Editing a minibinder against dUTP diphosphatase

The surface that this minibinder covered on dUTP diphosphatase was a patch of short strands and their neighbouring loops. It offered a phenylalanine, an isoleucine and several prolines, set among threonines and charged side chains.

The target sequence: MKLQIKKLSDDAIIPVRANETDSGLDMFTAFETTIPAHSTKIIPTSIAIQLPYGYEGQVRPRSSKSAKTKLRVQLGTIDYTYNKDVGIICDNISDQPITIPKHEKLAQLVIVPVSYCDTEEVTHFDTKHEKERGGFGSTDA

The starting binder, 93 residues long: GKEEKFEELKEEFKETLKEMKASDMDAKTFLAYITEDEIKYFAKRFADDLKEYFDESEIKELIYQAVNEVFPYAEPELRKEIFERLYEAVKSQ

All structures and outcomes here were computed by structure prediction, and none was measured. Each step edited the best design so far, called the parent. Target residues are labelled as such, and all others belong to the binder.

At the start, helix 3 laid D37, E38 and Y41 against target F31. The end of helix 1 met target K41 and I42, while Y33 in helix 2 rested on target T34, P36 and P97.

Step 1, T16I+F42L+K44R, was an improvement in predicted binding and became the parent. In helix 3, K44 had made no lasting contact, whereas arginine formed a salt bridge with target D11, despite the positive charge of target K102 nearby. Y41 also gained contacts with target D11 and S46, and M20 with target F31. Positions 16 and 42 stayed clear of the target, so arginine's reach is the most visible explanation, although no edit was tested alone.

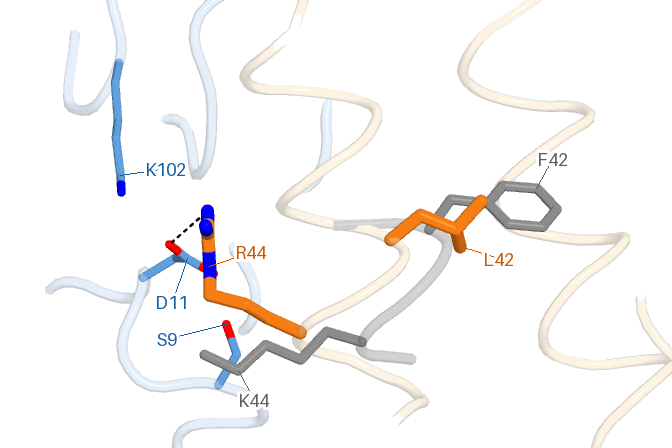
K44R and F42L with target S9, D11 and K102, showing old side chains in gray, new ones in orange and target residues in blue. Dashes in these pictures mark polar contacts in a single prediction; some don't hold up in repeat predictions, and the text doesn't count them.

In step 2, the M20L+Y33N+R45S variant was predicted to lose much of its affinity. In the parent, M20 touched target F31, Y33 lay against two target prolines, and R45 in helix 3 formed a salt bridge with target D85. The variant could not be placed reliably. Giving up both an aromatic ring and a charge pair for small polar groups may have been too costly.

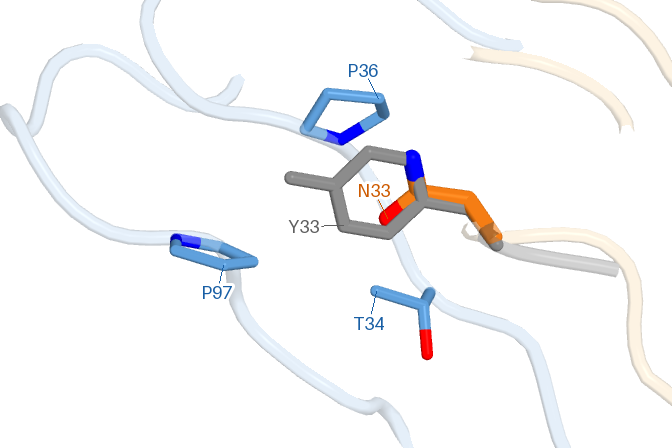
Y33N beside target T34, P36 and P97.

With E19M+D24G+R44K, step 3, the binder was expected to track the parent closely, and the parent stayed. M19 kept glutamate's contact with target I42 and added target P44, while loop position 24 remained out of contact. K44 still paired with target D11, but Y41 lost its packing there. Gains and losses may have cancelled.

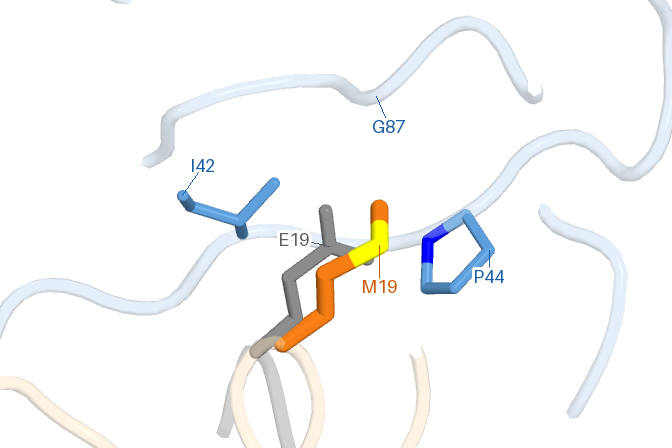
E19M with target I42, P44 and G87.

In step 4, the predicted affinity of E19T+E38Q+Y41E came out far behind, with no dependable binding pose. E38 had formed a hydrogen bond with target T33 and a salt bridge with target K41, and neutral glutamine cannot supply the latter. Y41E replaced a ring that lay across target A30, F31 and P44 with an acid, probably unwelcome so near target D11 and D85.

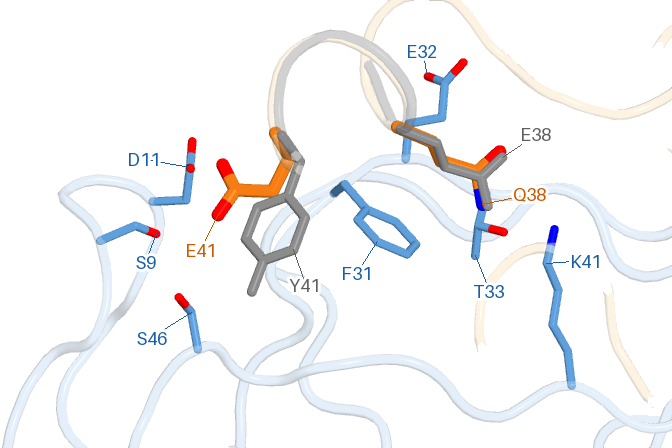
Y41E and E38Q laid onto the parent's pose, near target D11, F31, T33 and K41.

Step 5, D55N, was neither a gain nor a loss in predicted binding and was not kept. This loop position had no stable contact with the target as either acid or amide, so its charge apparently mattered little.

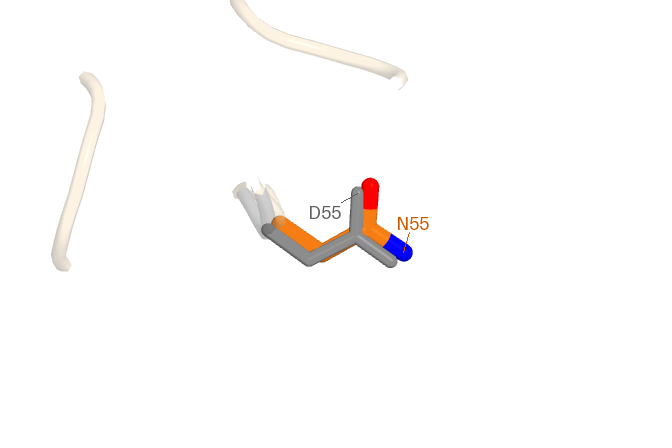
D55N, with no target residue close enough to draw.

In step 6, the E19M variant was predicted to gain affinity, and it became the parent. Methionine again spanned target I42 and P44, a nonpolar surface that plausibly suits it better than a carboxylate. Its helix 1 neighbour I16 settled against target D85, although Y41 drew away from target P44. Since E19M helped alone, D24G, R44K or both had probably masked its benefit in step 3.

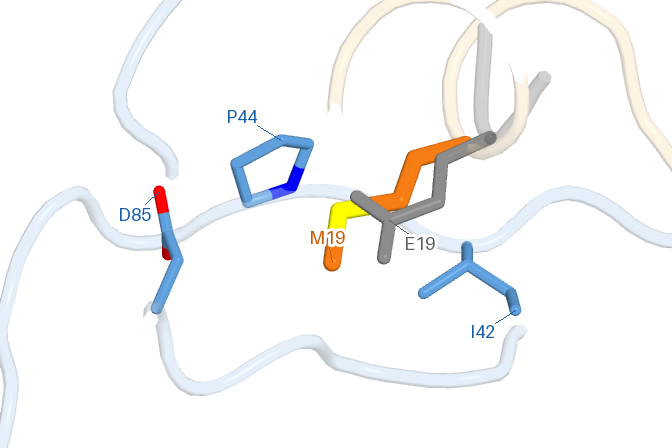
E19M with target I42, P44 and D85.

Carrying M19Q+R44M+R45E in step 7, the binder was expected to underperform the parent badly. Q19 held target I42 but lost target P44. M44 gave up the salt bridge to target D11, and E45 gave up the one to target D85, only grazing target L8 and S9. Turning two positive charges into a net negative one probably made helix 3 a poor match for these acidic loops.

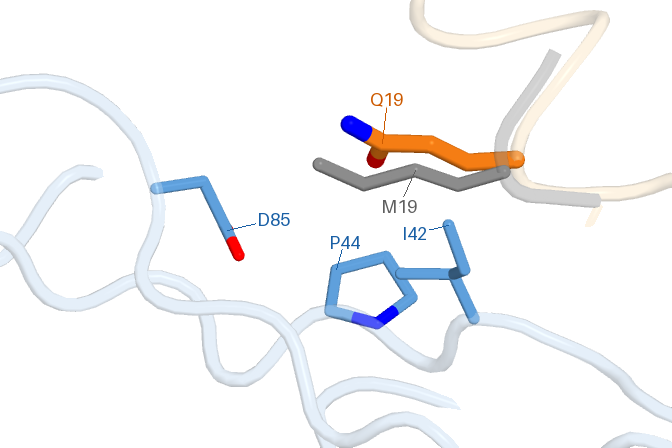
M19Q beside target I42, P44 and D85.

In step 8, the modelled affinity of I16F+Y33F+Y41F came out behind the parent's. Packing largely survived: F16 added target P44, and F33 kept all of tyrosine's partners. F41, however, lacked the hydroxyl for hydrogen bonding to target S46 and D85. Those missing bonds are a reasonable suspect, though the other edits may have contributed.

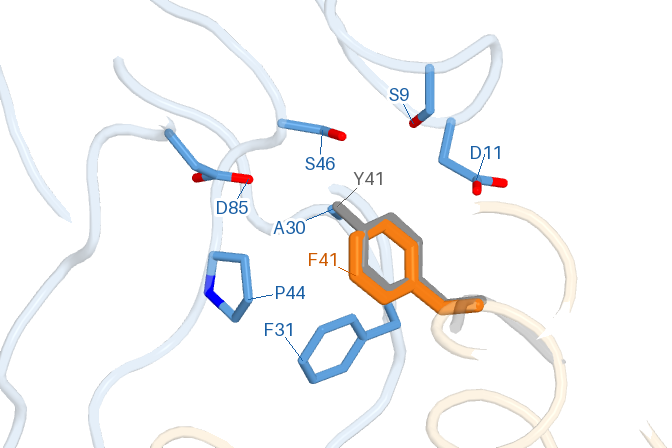
Y41F among target D11, F31, P44, S46 and D85.

Step 9, T35Y+D37I+R44D, was a large setback for predicted binding and left the pose uncertain. T35, in the loop before helix 3, and D37 had both hydrogen bonded to the backbone of target E32. Tyrosine is much longer than threonine, and isoleucine has no polar group to offer. R44D also put an acid where the partner of target D11 had been, presumably exchanging attraction for repulsion.

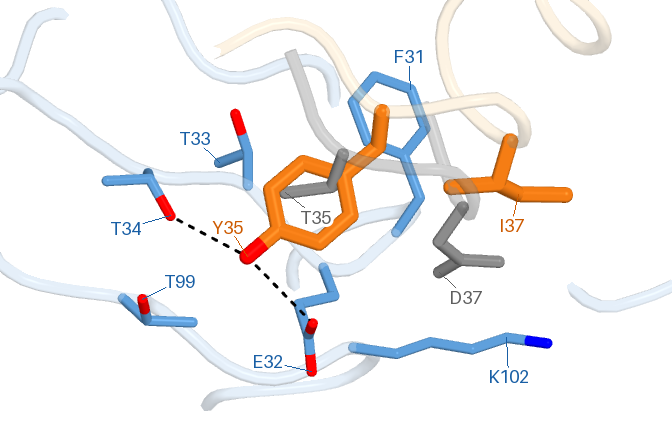
T35Y and D37I with target F31, E32, T33 and T34.

In step 10, the A32K+A43G+K80Q variant was predicted to gain affinity, and all three edits were carried forward. These positions, in helices 2, 3 and 5, made no persistent target contact before or after. Elsewhere, E15 in helix 1 gained a salt bridge with target K84, and Y33 let go of target T34. The helices may have settled differently, but the contacts do not show how the edits helped.

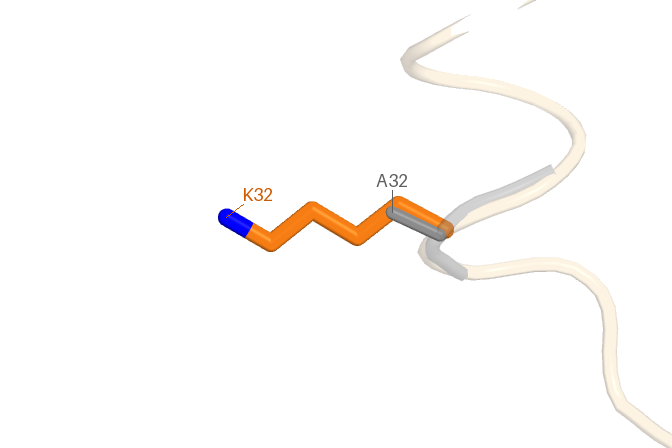
A32K, with no target residue near enough to show.

With I16R+Y41F+R44Y, step 11, the binder was expected to fall far short of this new parent. R16 made a salt bridge with target D85, but Y44 abandoned the one with target D11 and leaned on target S9 instead. F41 lost both its packing against target D11 and its hydrogen bond to target S46. A new charge pair on helix 1 apparently could not make up for the losses on helix 3.

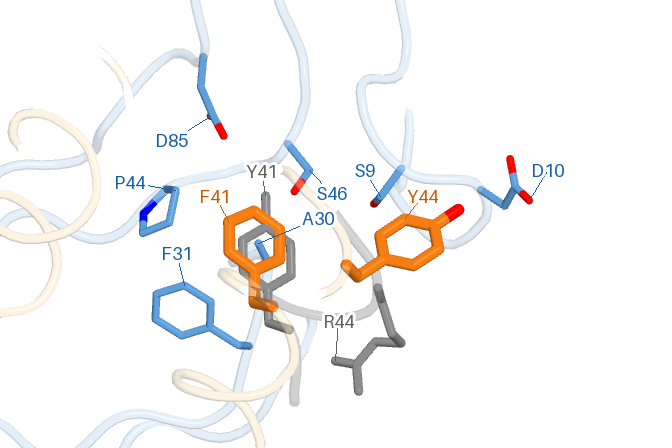
Y41F and R44Y with target S9, F31, S46 and D85.

In step 12, the computed affinity of M20W+M25Y+D37Y came out far behind, and the binder shifted on the target. W20 sat against target K41 and I42 instead of F31, and loop residue Y25 lost methionine's contact with target P36. Y37 traded the backbone hydrogen bond at target E32 for a bond to target D11. The three large rings probably could not all fit the original arrangement.

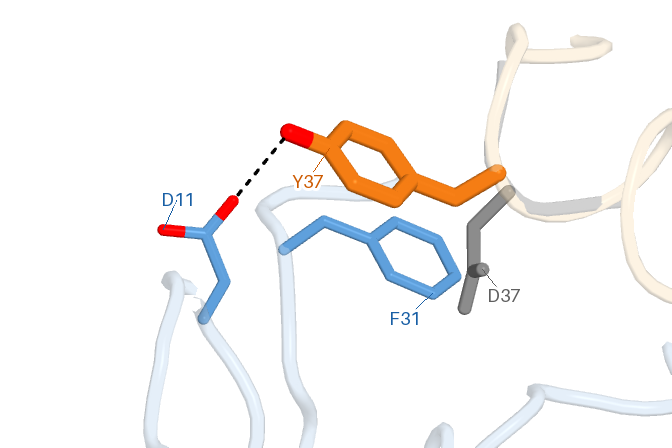
D37Y with target D11 and F31, the old binder laid onto the new pose.

Step 13, D37F+E38H+Y41M, was a long step backward in predicted binding, and no convincing complex emerged. All three original residues had combined packing against target F31 with a hydrogen bond, to target E32, T33 and S46 respectively. The replacements offered ample surface for packing, which suggests that this site also needs the right shape and polar groups.

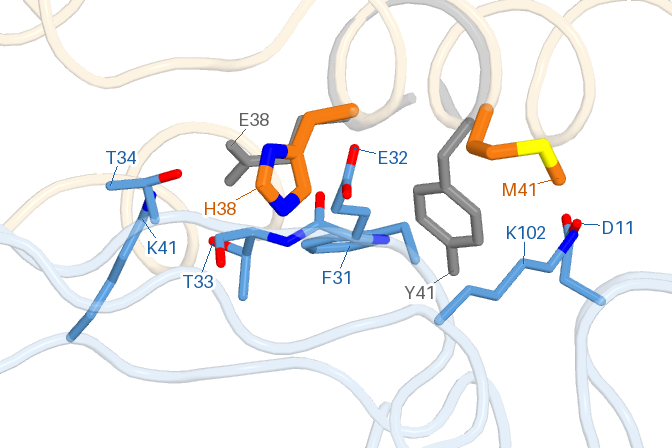
E38H and Y41M laid onto the parent's pose, near target D11, F31, T33 and K41.

In step 14, the T35Y variant was predicted to lose affinity. Tyrosine reached out to hydrogen bond with target T34 and T99, but gave up threonine's bond to the backbone of target E32 and its contact with target T33. D37 also stopped packing against target E32. As a lone edit, this suggests that a short side chain holding the loop close was worth more than new bonds farther away.

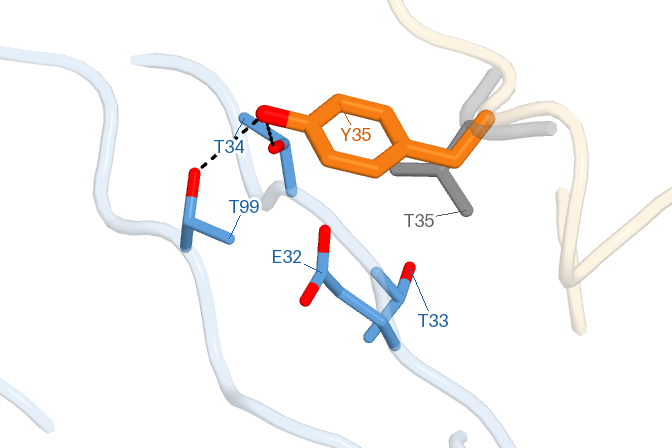
T35Y among target E32, T33, T34 and T99.

With Y33V+T35K+E38H in step 15, the binder was expected to underperform the parent by a wide margin, and its position could not be assigned with confidence. Valine has less surface than tyrosine to lay on target P36 and P97, and lysine seems ill suited to threonine's close backbone bond. Histidine also removed the negative charge facing target K41.

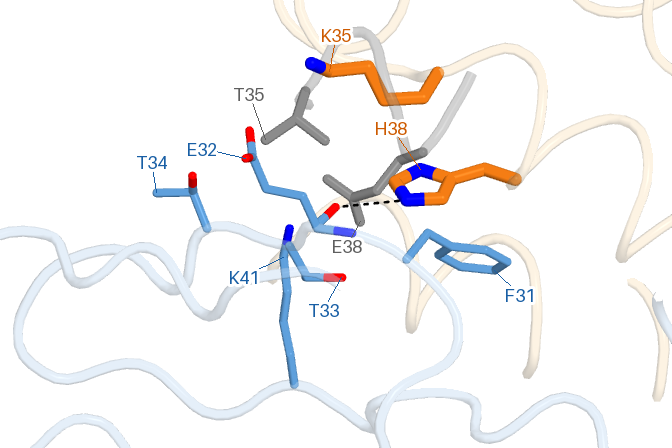
E38H and T35K with target F31, E32, T33 and K41.

In step 16, the predicted affinity of E15Q+M20Y+R44Q came out behind. Y20 kept methionine's contact with target F31 and added target P44, but neither glutamine engaged the target. The salt bridges to target K84 and D11 were both gone, which may have outweighed any extra packing.

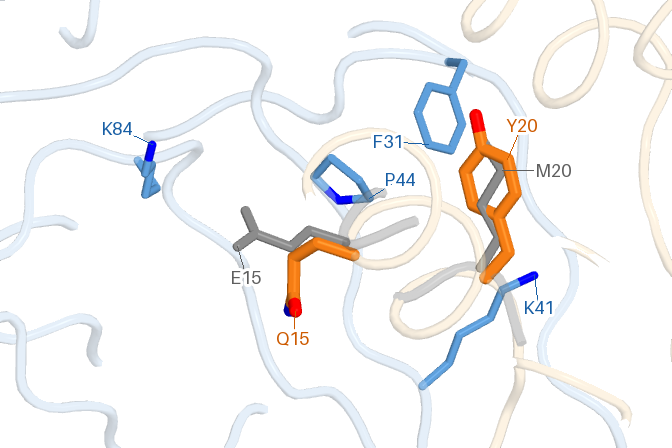
M20Y and E15Q with target F31, K41, P44 and K84.

Step 17, I16Y+M20D+E38W, was a large loss in modelled binding, and the pose moved. Y16 lay on target I42 rather than D85, while D20 left target F31 and only brushed target H38, S39 and T40. W38 packed against target F31, K41 and P44, without glutamate's hydrogen bond or salt bridge. Charge at a nonpolar contact and bulk at a polar one were both plausible mismatches.

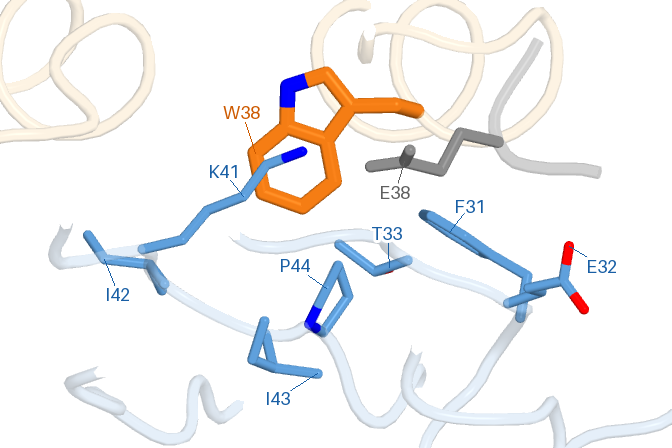
E38W among target F31, T33, K41 and P44.

In step 18, the I16T+M19E+R45N variant was predicted to lose a great deal of affinity. Restoring the two starting residues loosened helix 1: T16 no longer met target D85, and E19 merely skimmed target K41 and I42. N45 lost arginine's contact with target L8. This agreed with the benefit of methionine in step 6, though the blame cannot be divided among the edits.

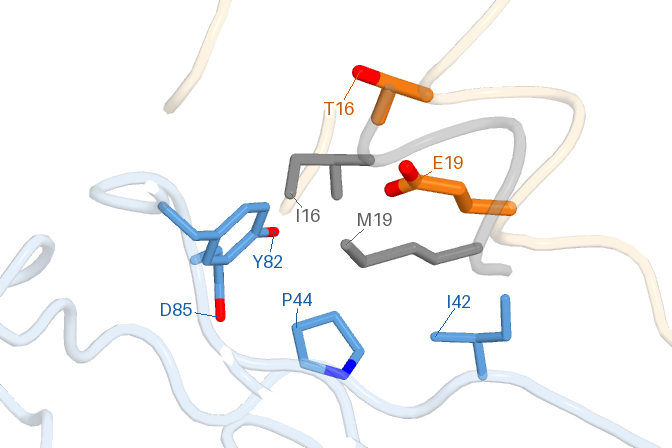
M19E and I16T with target I42, P44, Y82 and D85.

With E15K+A22K+R45Q, step 19, the binder was expected to trail the parent badly, and it had no reliable pose. E15K reversed the charge facing target K84, and A22K placed another lysine at a loop position that had touched target K41. Repulsion at both sites is plausible, and R45Q may also have weakened the contact with target L8.

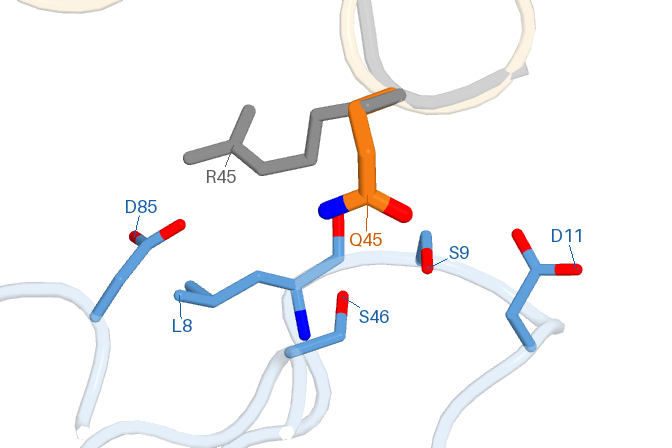
R45Q laid onto the parent's pose, near target L8, S9, D11 and D85.

The best design overall was the one from step 10, carrying T16I+E19M+A32K+F42L+A43G+K44R+K80Q. Its interface was confidently modelled, and its predicted binding was far better than that of the starting design.

Its sequence: GKEEKFEELKEEFKEILKMMKASDMDAKTFLKYITEDEIKYLGRRFADDLKEYFDESEIKELIYQAVNEVFPYAEPELRQEIFERLYEAVKSQ

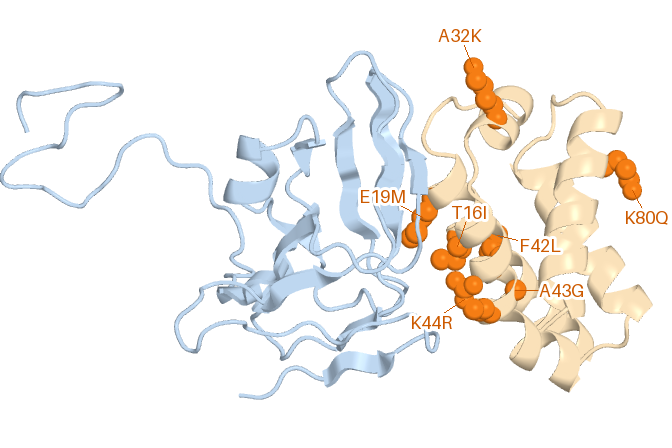
The whole final complex, with the target pale blue, the binder pale orange and side chains that differ from the start as orange spheres.

Against this target, the predictions favor a binder that surrounds target F31 with side chains that both pack and hydrogen bond. That meant D37 bonded to the backbone of target E32, E38 paired with target T33 and K41, and Y41 offering a ring and a bond to target S46. Beside them, small, polar T35 was preferred to tyrosine. Nonpolar packing extended the interface, with M19 on target I42 and P44, M20 on target F31, and the Y33 ring on target P36 and P97, while I16 rested against target D85.

At the edges, the predictions favor long side chains with complementary charges: E15 opposite target K84, R44 opposite target D11, and R45 along target L8 near target D85. They disfavor acids at positions 41, 44 and 45, lysines facing target lysines, and bulky replacements at 35, 37 and 38, even where those create new contacts. The preferences at 19 and 35 rest on single edits, while the rest are inferred from combinations and are less certain.